The starting design was an antibody Fv that sat on a largely hydrophobic patch of a Leptospira polyhydroxyalkanoic acid system protein. VH covered a helical stretch, while VL reached over a neighbouring loop. All structures and binding outcomes here were computed, not measured.

Target sequence: MKTIRLSEDSPDIFLKKIQKALSGKELGKIVSFLLEGEKLTIRFAGLGESKIWYNVSKSQSGYEAIKQKEKIAFIHLPFRSEIESELRSLMERFGAEITDE

Starting design: VH: EVQLVQSGAEVKKPGASVKVSCKASGYTFTKYFVHWVRQAPGQGLEWIGGIYPEDGTPKYRQKFQGRVTMTADTSTSTVYMELSSLRSEDTAVYYCARGMDYGGRPFAAMVGEVWGQGTLVTVSS VL: DVQVTQSPSSLSASVGDRVTITCRSSQSADYFGGRKAISWYLHKPGKAPQLLIYEGSTLQSGVPDRFSGSGSGTDFTLTISSLQPEDFATYYCMQVYSSIVTFGQGTKVEIK

The two are predicted to dock like this:
């Protein structure tokens, strides 16, 4: 997930919707989000810790988060694509446009 | 049948390097970790590190960082462990072991039930 | 680094005895859904280690049910309910923590 675009909600509102949708799911036990100003951190936990950092900026059509770096724990490597696919599907359901360019 | 087959015994002098191979068969090589574990005479099992063969990413125990290199060749389904600057205390049986099949359950046990036969490495003057 | 200590380091027992081995770690082995990142191995000279128990208490396929695992947090136990002649070996607990694998120092079970 290189670029996450929001055309309707602010990042705060969008993340609240995502976090609520994750409550009660196994994915919600693994994934957490931290938004600090223009920095979004997506954290994966479990026998290790992985982080993906995004810079968030406002655009003419809404908001855009662009991946800056990632640190993936060794133990998470076999599961990374599956977890990201599930998270991507959830974000798209709530109106995000996601590209991997 | 799932198998890991290791290269034969080695005798080395202090200061040399050794490269042990582990050939996998009977499963999707890139899908599972391969780990290296050793046992020195009279000692317990010691994890050296592992590799994820799909992208070649290794992880090493701190003690071996700087002396060990793990690689994977997906064309031959073979992993290698090279240990440099050998000392007499590196004398051990070296095992490769596959990660456990999790059955779709993420983050389960990293080392599993499939092990190679072991390779004796002797370091002596 | 995670410290994993087994107790006892060795023991003598007779066929038919109940044997208990403990494993203590400096870091909790608990993770998602009450799962435990602890496995138990049996090791005999000249053979590869054999997986007995994974996820703290799950019996590996083909392992006799006289073996059982229990525990949570930092304290785990392997129990052999009735020791058999083939069970004289060295036993290891193994923990996964922060992408690192750590074995206990081993427990040698010898014939009395």
């Amino acid at each position: 997930m290189k670029t996450i675009r929001l055309s309707e909600d602010s990042p705060d509102i969008f993340l609240k919707k995502i976090q609520k949708a994750l409550s009660g799911k196994e994915l919600g036990k693994i994934v957490s989000f931290l938004l600090e100003g223009e920095k979004l951190t997506i954290r994966f936990a479990g026998l290790g810790e992985s982080k993906i950092w995004y810079n968030v900026s406002k655009s003419q059509s809404g908001y855009e988060a662009i991946k800056q770096k990632e640190k993936i724990a060794f133990i998470h490597l076999p599961f990374r694509s599956e977890i990201e696919s599930e998270l991507r599907s959830l974000m798209e359901r709530f109106g995000a446009e996601i590209t991997d360019e | 049948e799932v198998q890991l087959v290791q290269s034969g015994a080695e005798v080395k002098k202090p200061g040399a390097s050794v490269k042990v191979s582990c050939k996998a068969s009977g499963y999707t090589f890139t899908k599972y970790f391969v780990h290296w574990v050793r046992q020195a005479p009279g000692q317990g099992l010691e994890w050296i590190g592992g590799i994820y063969p799909e992208d070649g990413t290794p992880k090493y125990r701190q003690k071996f960082q700087g002396r060990v290199t793990m690689t994977a060749d997906t064309s031959t389904s073979t992993v290698y462990m090279e240990l440099s600057s050998l000392r007499s205390e590196d004398t051990a049986v070296y095992y490769c072991a596959r990660g456990m099949d999790y059955g779709g359950r993420p983050f389960a046990a990293m080392v599993g039930e499939v092990w190679g036969q072991g390779t004796l490495v002797t370091v002596s003057s | 680094d995670v410290q994993v200590t087994q107790s006892p380091s060795s023991l003598s027992a007779s066929v038919g005895d109940r044997v208990t081995i403990t494993c203590r770690s400096s870091q909790s082995a608990d993770y998602f859904g009450g799962r435990k990142a602890i496995s138990w191995y049996l090791h005999k000279p000249g053979k590869a280690p054999q997986l007995l128990i994974y996820e703290g208490s799950t019996l590996q396929s083909g392992v006799p049910d006289r073996f059982s695992g229990s525990g949570s947090g930092t304290d785990f136990t392997l129990t052999i309910s009735s020791l058999q002649p083939e069970d004289f070996a060295t036993y290891y607990c193994m923990q996964v923590y922060s992408s690192i694998v750590t074995f206990g120092q081993g427990t040698k079970v010898e014939i009395k």

Numbering runs sequentially along each chain rather than by an antibody scheme, and residues without a VH or VL label are the target's.

VH F33, VH Y52, VH T57, VH K59 and VH M110 surrounded the target's F74, I75, L77 and P78. In CDR-H3, VH Y102, VH P106 and VH F107 converged on target F79. CDR-L1 lay against K29, I30 and the loop around L47. In CDR-L3, VL S98 and VL S99 made main-chain hydrogen bonds with L47.

The first candidate changed Y to I at VH position 52 and P to V at VH position 106. It ranked far worse than the start. The tyrosine had rested on target L77 and P78, and the proline on F79. No reliable binding arrangement emerged, so the new contacts are unknown. Losing a broad aromatic face or altering the CDR-H3 backbone could each have mattered.

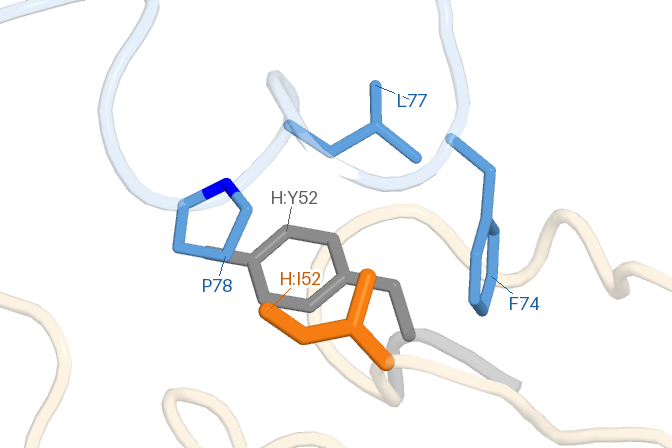
Y to I at VH position 52 near target F74, L77 and P78, with the old side chain in gray, the new one in orange and target residues in blue. Only one of the repeated predictions is pictured each time, with dashes for its possible hydrogen bonds; a bond that most other predictions lack is treated as absent in the text.

Next, P to Y at VH position 106 was paired with Y to I at VL position 31, and predicted binding was reduced. The original residues had touched target F79 and L47, respectively. This Fv could not be placed with confidence, but isoleucine may have covered L47 less well than a flat ring.

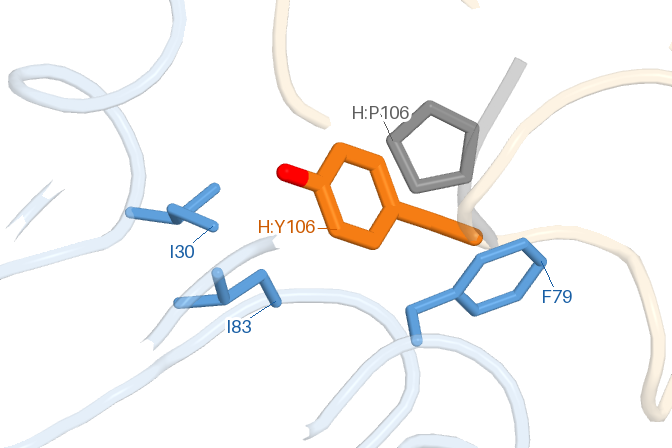
P to Y at VH position 106, near target I30, F79 and I83.

Changing F to L at VH position 107 and S to D at VL position 99 also ranked worse. The phenylalanine had spanned target I30, H76, F79 and I83. The serine had sat against F74 and I75, hydrogen bonding to the backbones of L47 and I75. The new geometry was uncertain, leaving a smaller hydrophobe and a charge beside nonpolar residues as possible causes.

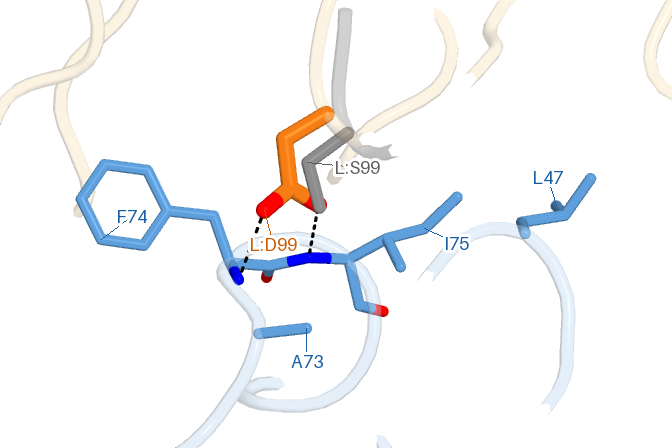
S to D at VL position 99, beside target L47, A73, F74 and I75.

Within CDR-L3, S to M at VL position 98 and S to L at VL position 99 together reduced predicted binding. Both serines had bonded to target L47 through the main chain. Such bonds need no particular side chain but do need a close approach, which extra bulk may have hindered. There was no dependable structure to confirm that.

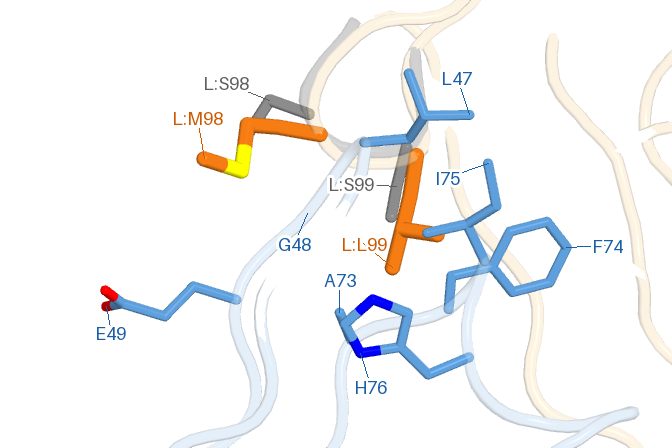
S to M at VL position 98 and S to L at VL position 99, near target L47, F74 and I75.

A candidate with Y to H at VH position 52 and F to Q at VH position 107 ranked far worse. The old rings had covered target L77 and P78 and the patch around F79. Its placement was unresolved, though smaller, more polar side chains would plausibly suit those greasy surfaces poorly.

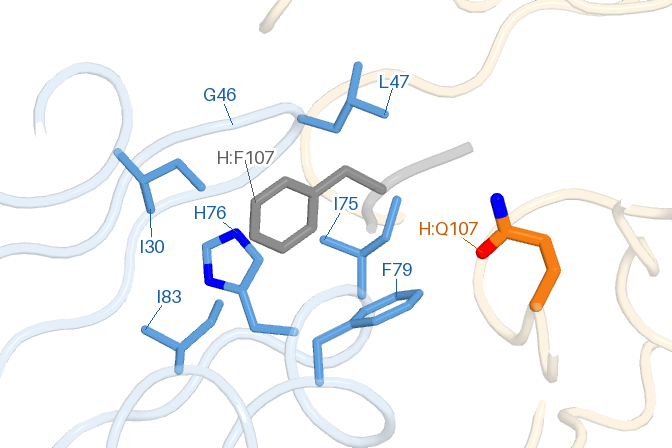
F to Q at VH position 107, among target I30, H76, F79 and I83.

With F to H at VH position 33 and S to D at VL position 98, predicted binding improved. The histidine in CDR-H1 kept the phenylalanine's contacts with target F74, I75 and P78 and added a hydrogen bond to the F74 backbone. Histidine can do both jobs because its flat ring carries polar nitrogens. The aspartate retained the main-chain bond to L47, while VH F107 lost touch with I83. The new bond is a plausible explanation, although neither change was tested alone. This became the best design so far.

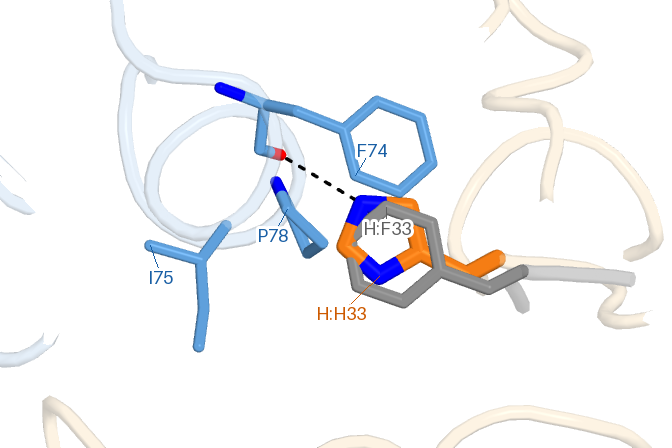
F to H at VH position 33, beside target F74, I75 and P78.

On that background, Y to A at VH position 102 with F to R at VL position 32 ranked far worse. The tyrosine had lain on target P78 and F79, whereas alanine made no lasting contact. The arginine formed a salt bridge with E26 and stayed against K29, but gave up the phenylalanine's contact with I30. CDR-H3 also let go of I30, while picking up contacts at L47 and F79. The salt bridge apparently could not offset the lost aromatic packing.

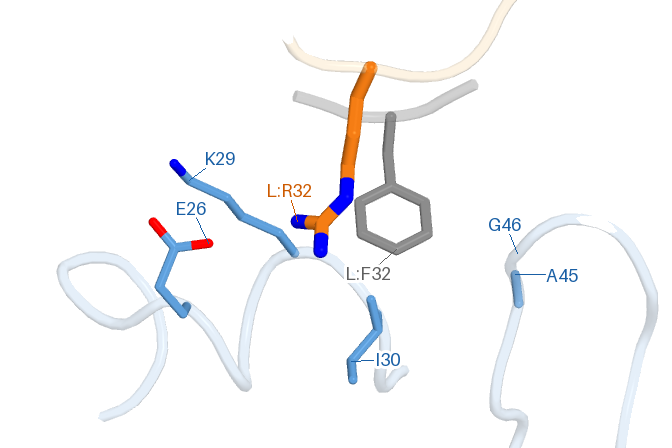
F to R at VL position 32, near target E26, K29 and I30.

Y to N at VH position 102 was then combined with S to N at VL position 99. Predicted binding was greatly reduced, and no trustworthy pose was found. One change removed the ring on target P78 and F79, and the other enlarged a residue held close to the backbones of L47 and I75. Either could have been responsible.

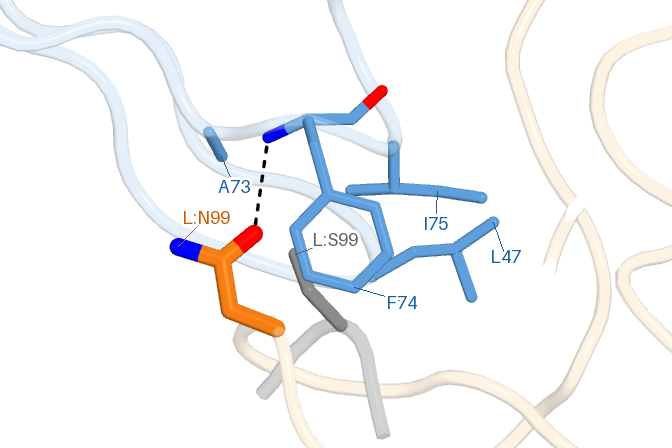
S to N at VL position 99, with target L47, A73, F74 and I75.

The candidate carrying P to A at VH position 58 and P to L at VH position 106 ranked better. In CDR-H2, VH position 58 only grazed target F74 before and after. VH P106 had by now been resting on I30, and the leucine lay against F79 instead, while VL S99 regained contact with F74. Leucine's flexible, nonpolar side chain may have suited this patch. Valine and tyrosine had been tried here with different partners, so they offer no clean comparison. Both changes were carried forward.

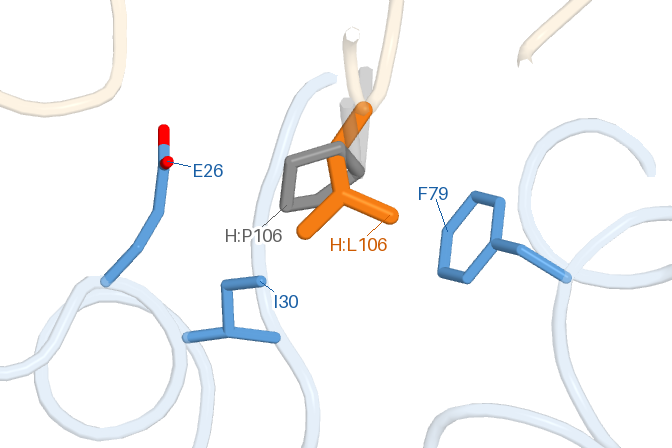
P to L at VH position 106, near target E26, I30 and F79.

G to I at VH position 50 together with F to K at VH position 107 sharply reduced predicted binding. The glycine had just brushed target F74, and the phenylalanine had contacted I30, H76 and F79. Without a reliable model of the complex, crowding by isoleucine and a lysine charge in a hydrophobic patch remain only suspects.

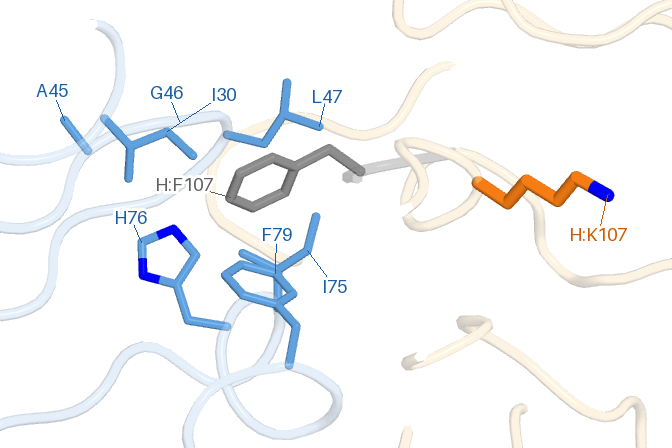
F to K at VH position 107, among target I30, H76 and F79.

Another candidate changed F to Y at VL position 32 and D to I at VL position 98, and it ranked worse. The tyrosine kept the ring's contact with target I30 but exchanged G46 for K29. The isoleucine preserved the main-chain bond to L47. These modest differences do not explain the result.

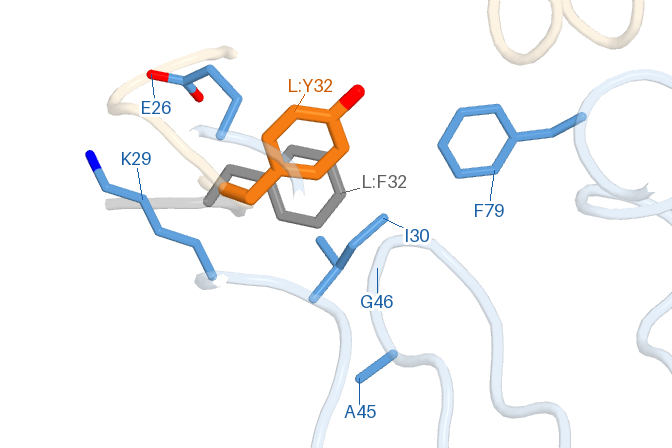
F to Y at VL position 32, beside target K29, I30 and G46.

In CDR-H2, Y to I at VH position 52 plus K to H at VH position 59 ranked far worse. In the best design so far, the tyrosine covered target L77 and P78 and hydrogen bonded to the L77 backbone, while the lysine lay along F74. The new pose was uncertain, but an isoleucine side chain offers neither a ring nor a hydrogen-bonding group.

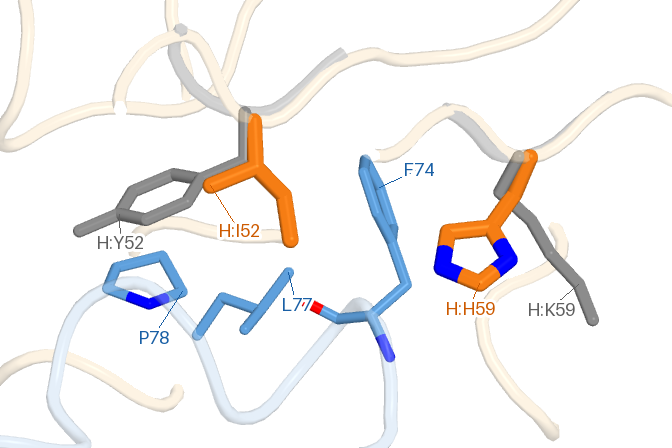
Y to I at VH position 52 and K to H at VH position 59, near target F74, L77 and P78.

Pairing Y to W at VL position 31 with S to V at VL position 99 left predicted binding much reduced. The tyrosine had leaned on target L47, and the serine had bonded to the backbones of L47 and I75. No convincing complex emerged. Tryptophan may have been too large, and valine lacks serine's hydrogen-bonding hydroxyl.

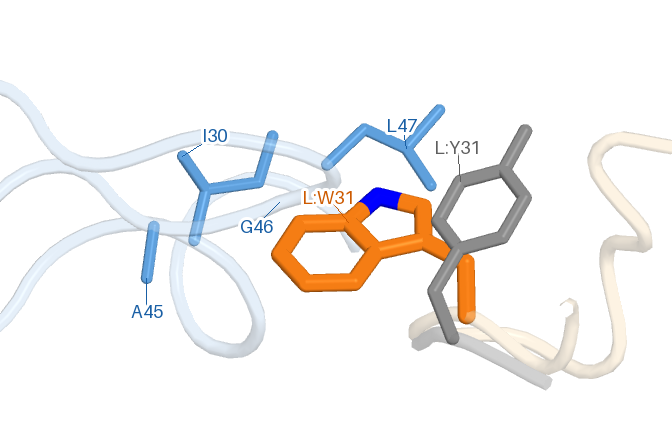
Y to W at VL position 31, near target I30, A45, G46 and L47.

When A to P at VH position 108 was combined with Y to E at VL position 97, predicted binding improved. The alanine had made no consistent contact, whereas the proline nestled against target L47 and I75. Its neighbour, VH A109, gained a main-chain hydrogen bond with I75. Proline supplies a nonpolar ring and restricts the backbone, so it may have held CDR-H3 in a useful shape. In exchange, VH Y52 lost its bond to L77, and VH F107 left I30 and H76. VL position 97 only skimmed L47 either way, though a contribution from the glutamate cannot be excluded. This became the best design so far.

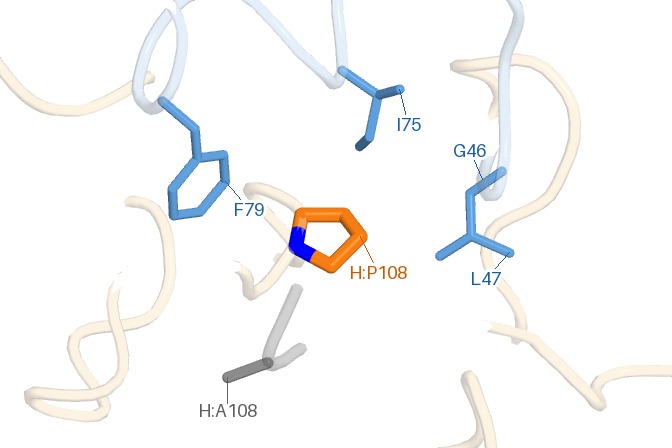
A to P at VH position 108, near target G46, L47, I75 and F79.

Changing K to L at VH position 31 and D to W at VL position 98 greatly reduced predicted binding. The lysine had scarcely reached target P78, while the aspartate's main chain had bonded to L47. Tryptophan might have crowded that loop, but the structure was too uncertain to tell.

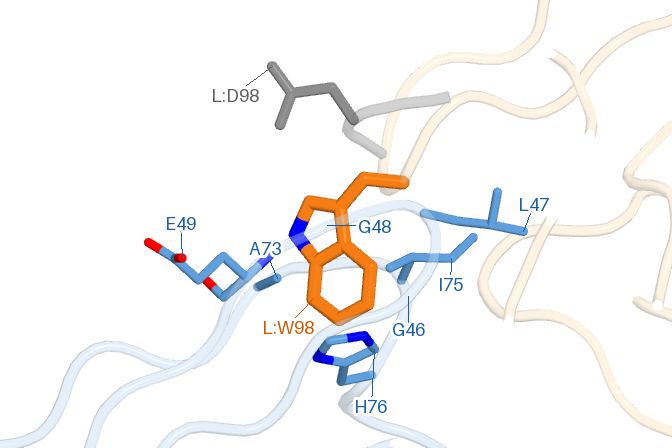
D to W at VL position 98, near target G46, L47, G48 and I75.

A candidate with H to Y at VH position 33 and S to D at VL position 99 ranked far worse. Both new residues kept the old contacts and added backbone hydrogen bonds, the tyrosine to target I75 and the aspartate to F74. VH F107 returned to I30 and H76, but VH P108 came away from L47 and I75, and VH A109 lost its bond. Those losses, or the cost of burying a charge, may have outweighed the gains.

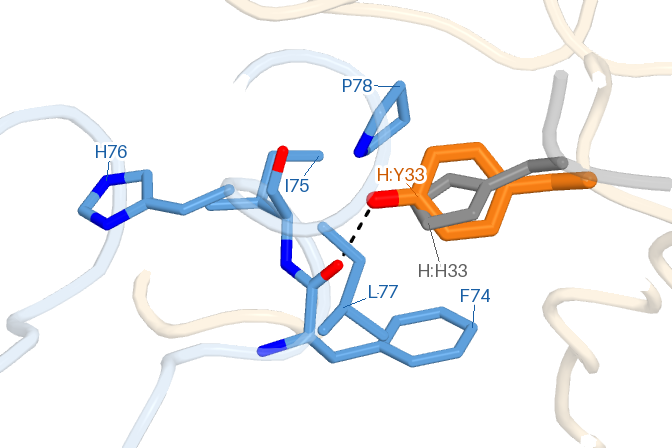
H to Y at VH position 33, beside target F74, I75 and P78.

With A to P at VH position 109 and S to D at VL position 99, predicted binding was reduced. The alanine had bonded to the backbone of target I75 and touched P78. Proline, which has no backbone NH to donate, held neither contact, and VH P108 and VL V96 also left I75. The aspartate again added a bond to F74, and VH F107 gained packing, but apparently neither compensated.

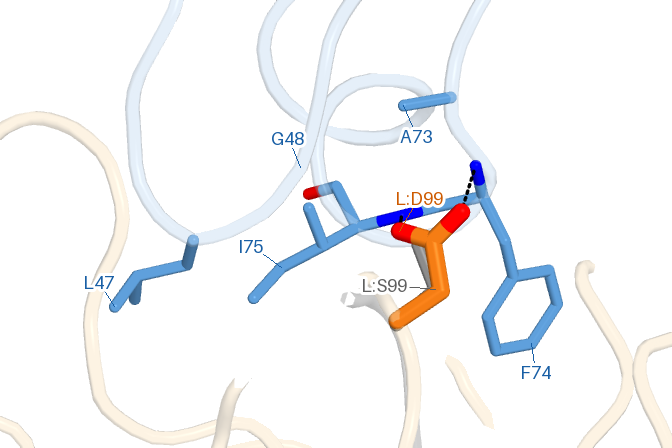
S to D at VL position 99, near target L47, A73, F74 and I75.

Y to W at VH position 52 alongside S to F at VL position 99 ranked far worse. The tyrosine had covered target L77 and P78, and the serine had bridged L47 and I75. The larger rings may not have fitted, although no reliable pose showed where they went.

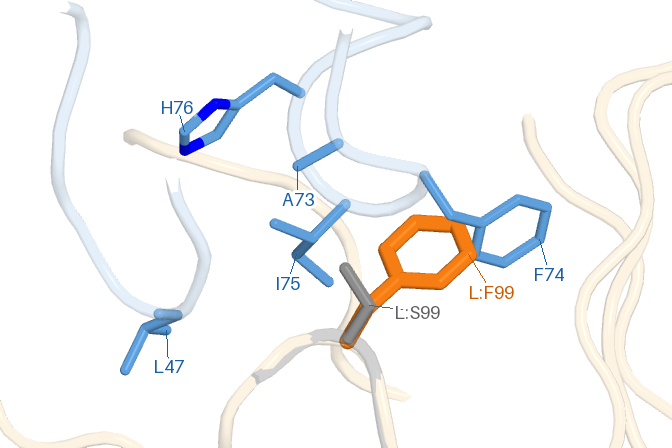
S to F at VL position 99, near target L47, F74 and I75.

The best design overall carried H33, A58, L106 and P108 in VH, with E97 and D98 in VL. It ranked far better than the start, and its interface was predicted with moderate confidence.

Final design: VH: EVQLVQSGAEVKKPGASVKVSCKASGYTFTKYHVHWVRQAPGQGLEWIGGIYPEDGTAKYRQKFQGRVTMTADTSTSTVYMELSSLRSEDTAVYYCARGMDYGGRLFPAMVGEVWGQGTLVTVSS VL: DVQVTQSPSSLSASVGDRVTITCRSSQSADYFGGRKAISWYLHKPGKAPQLLIYEGSTLQSGVPDRFSGSGSGTDFTLTISSLQPEDFATYYCMQVEDSIVTFGQGTKVEIK

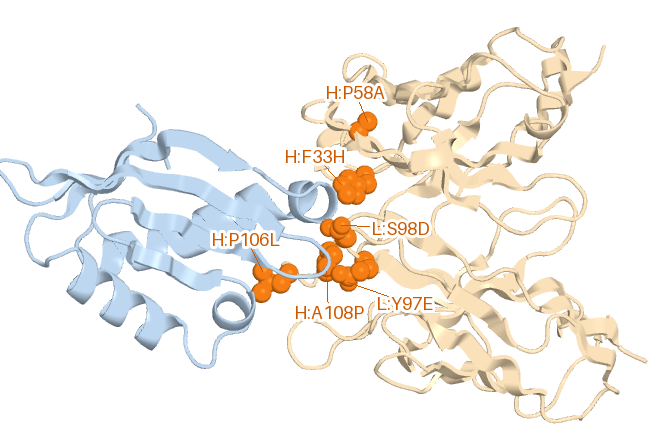
The final complex, with the target in pale blue, the binder in pale orange and side chains that differ from the start as orange spheres.

Since changes always came in pairs, preferences at single positions are inferences. The predictions favored nonpolar cover over target I30, L47 and the stretch from F74 to F79, secured by hydrogen bonds to the target backbone. That meant keeping the aromatic rings of VH Y52, VH Y102, VH F107, VL Y31 and VL F32, with histidine at VH position 33 to both pack and bond. In CDR-H3, they favored VH L106 and VH P108 for packing, followed by VH A109 with its backbone free to bond to target I75. Beside target L47, they favored compact polar residues, namely aspartate at VL position 98 and serine at VL position 99. They argued against adding bulk at those two positions, placing a polar or charged side chain at VH position 107, or trading established packing for an extra salt bridge or hydrogen bond.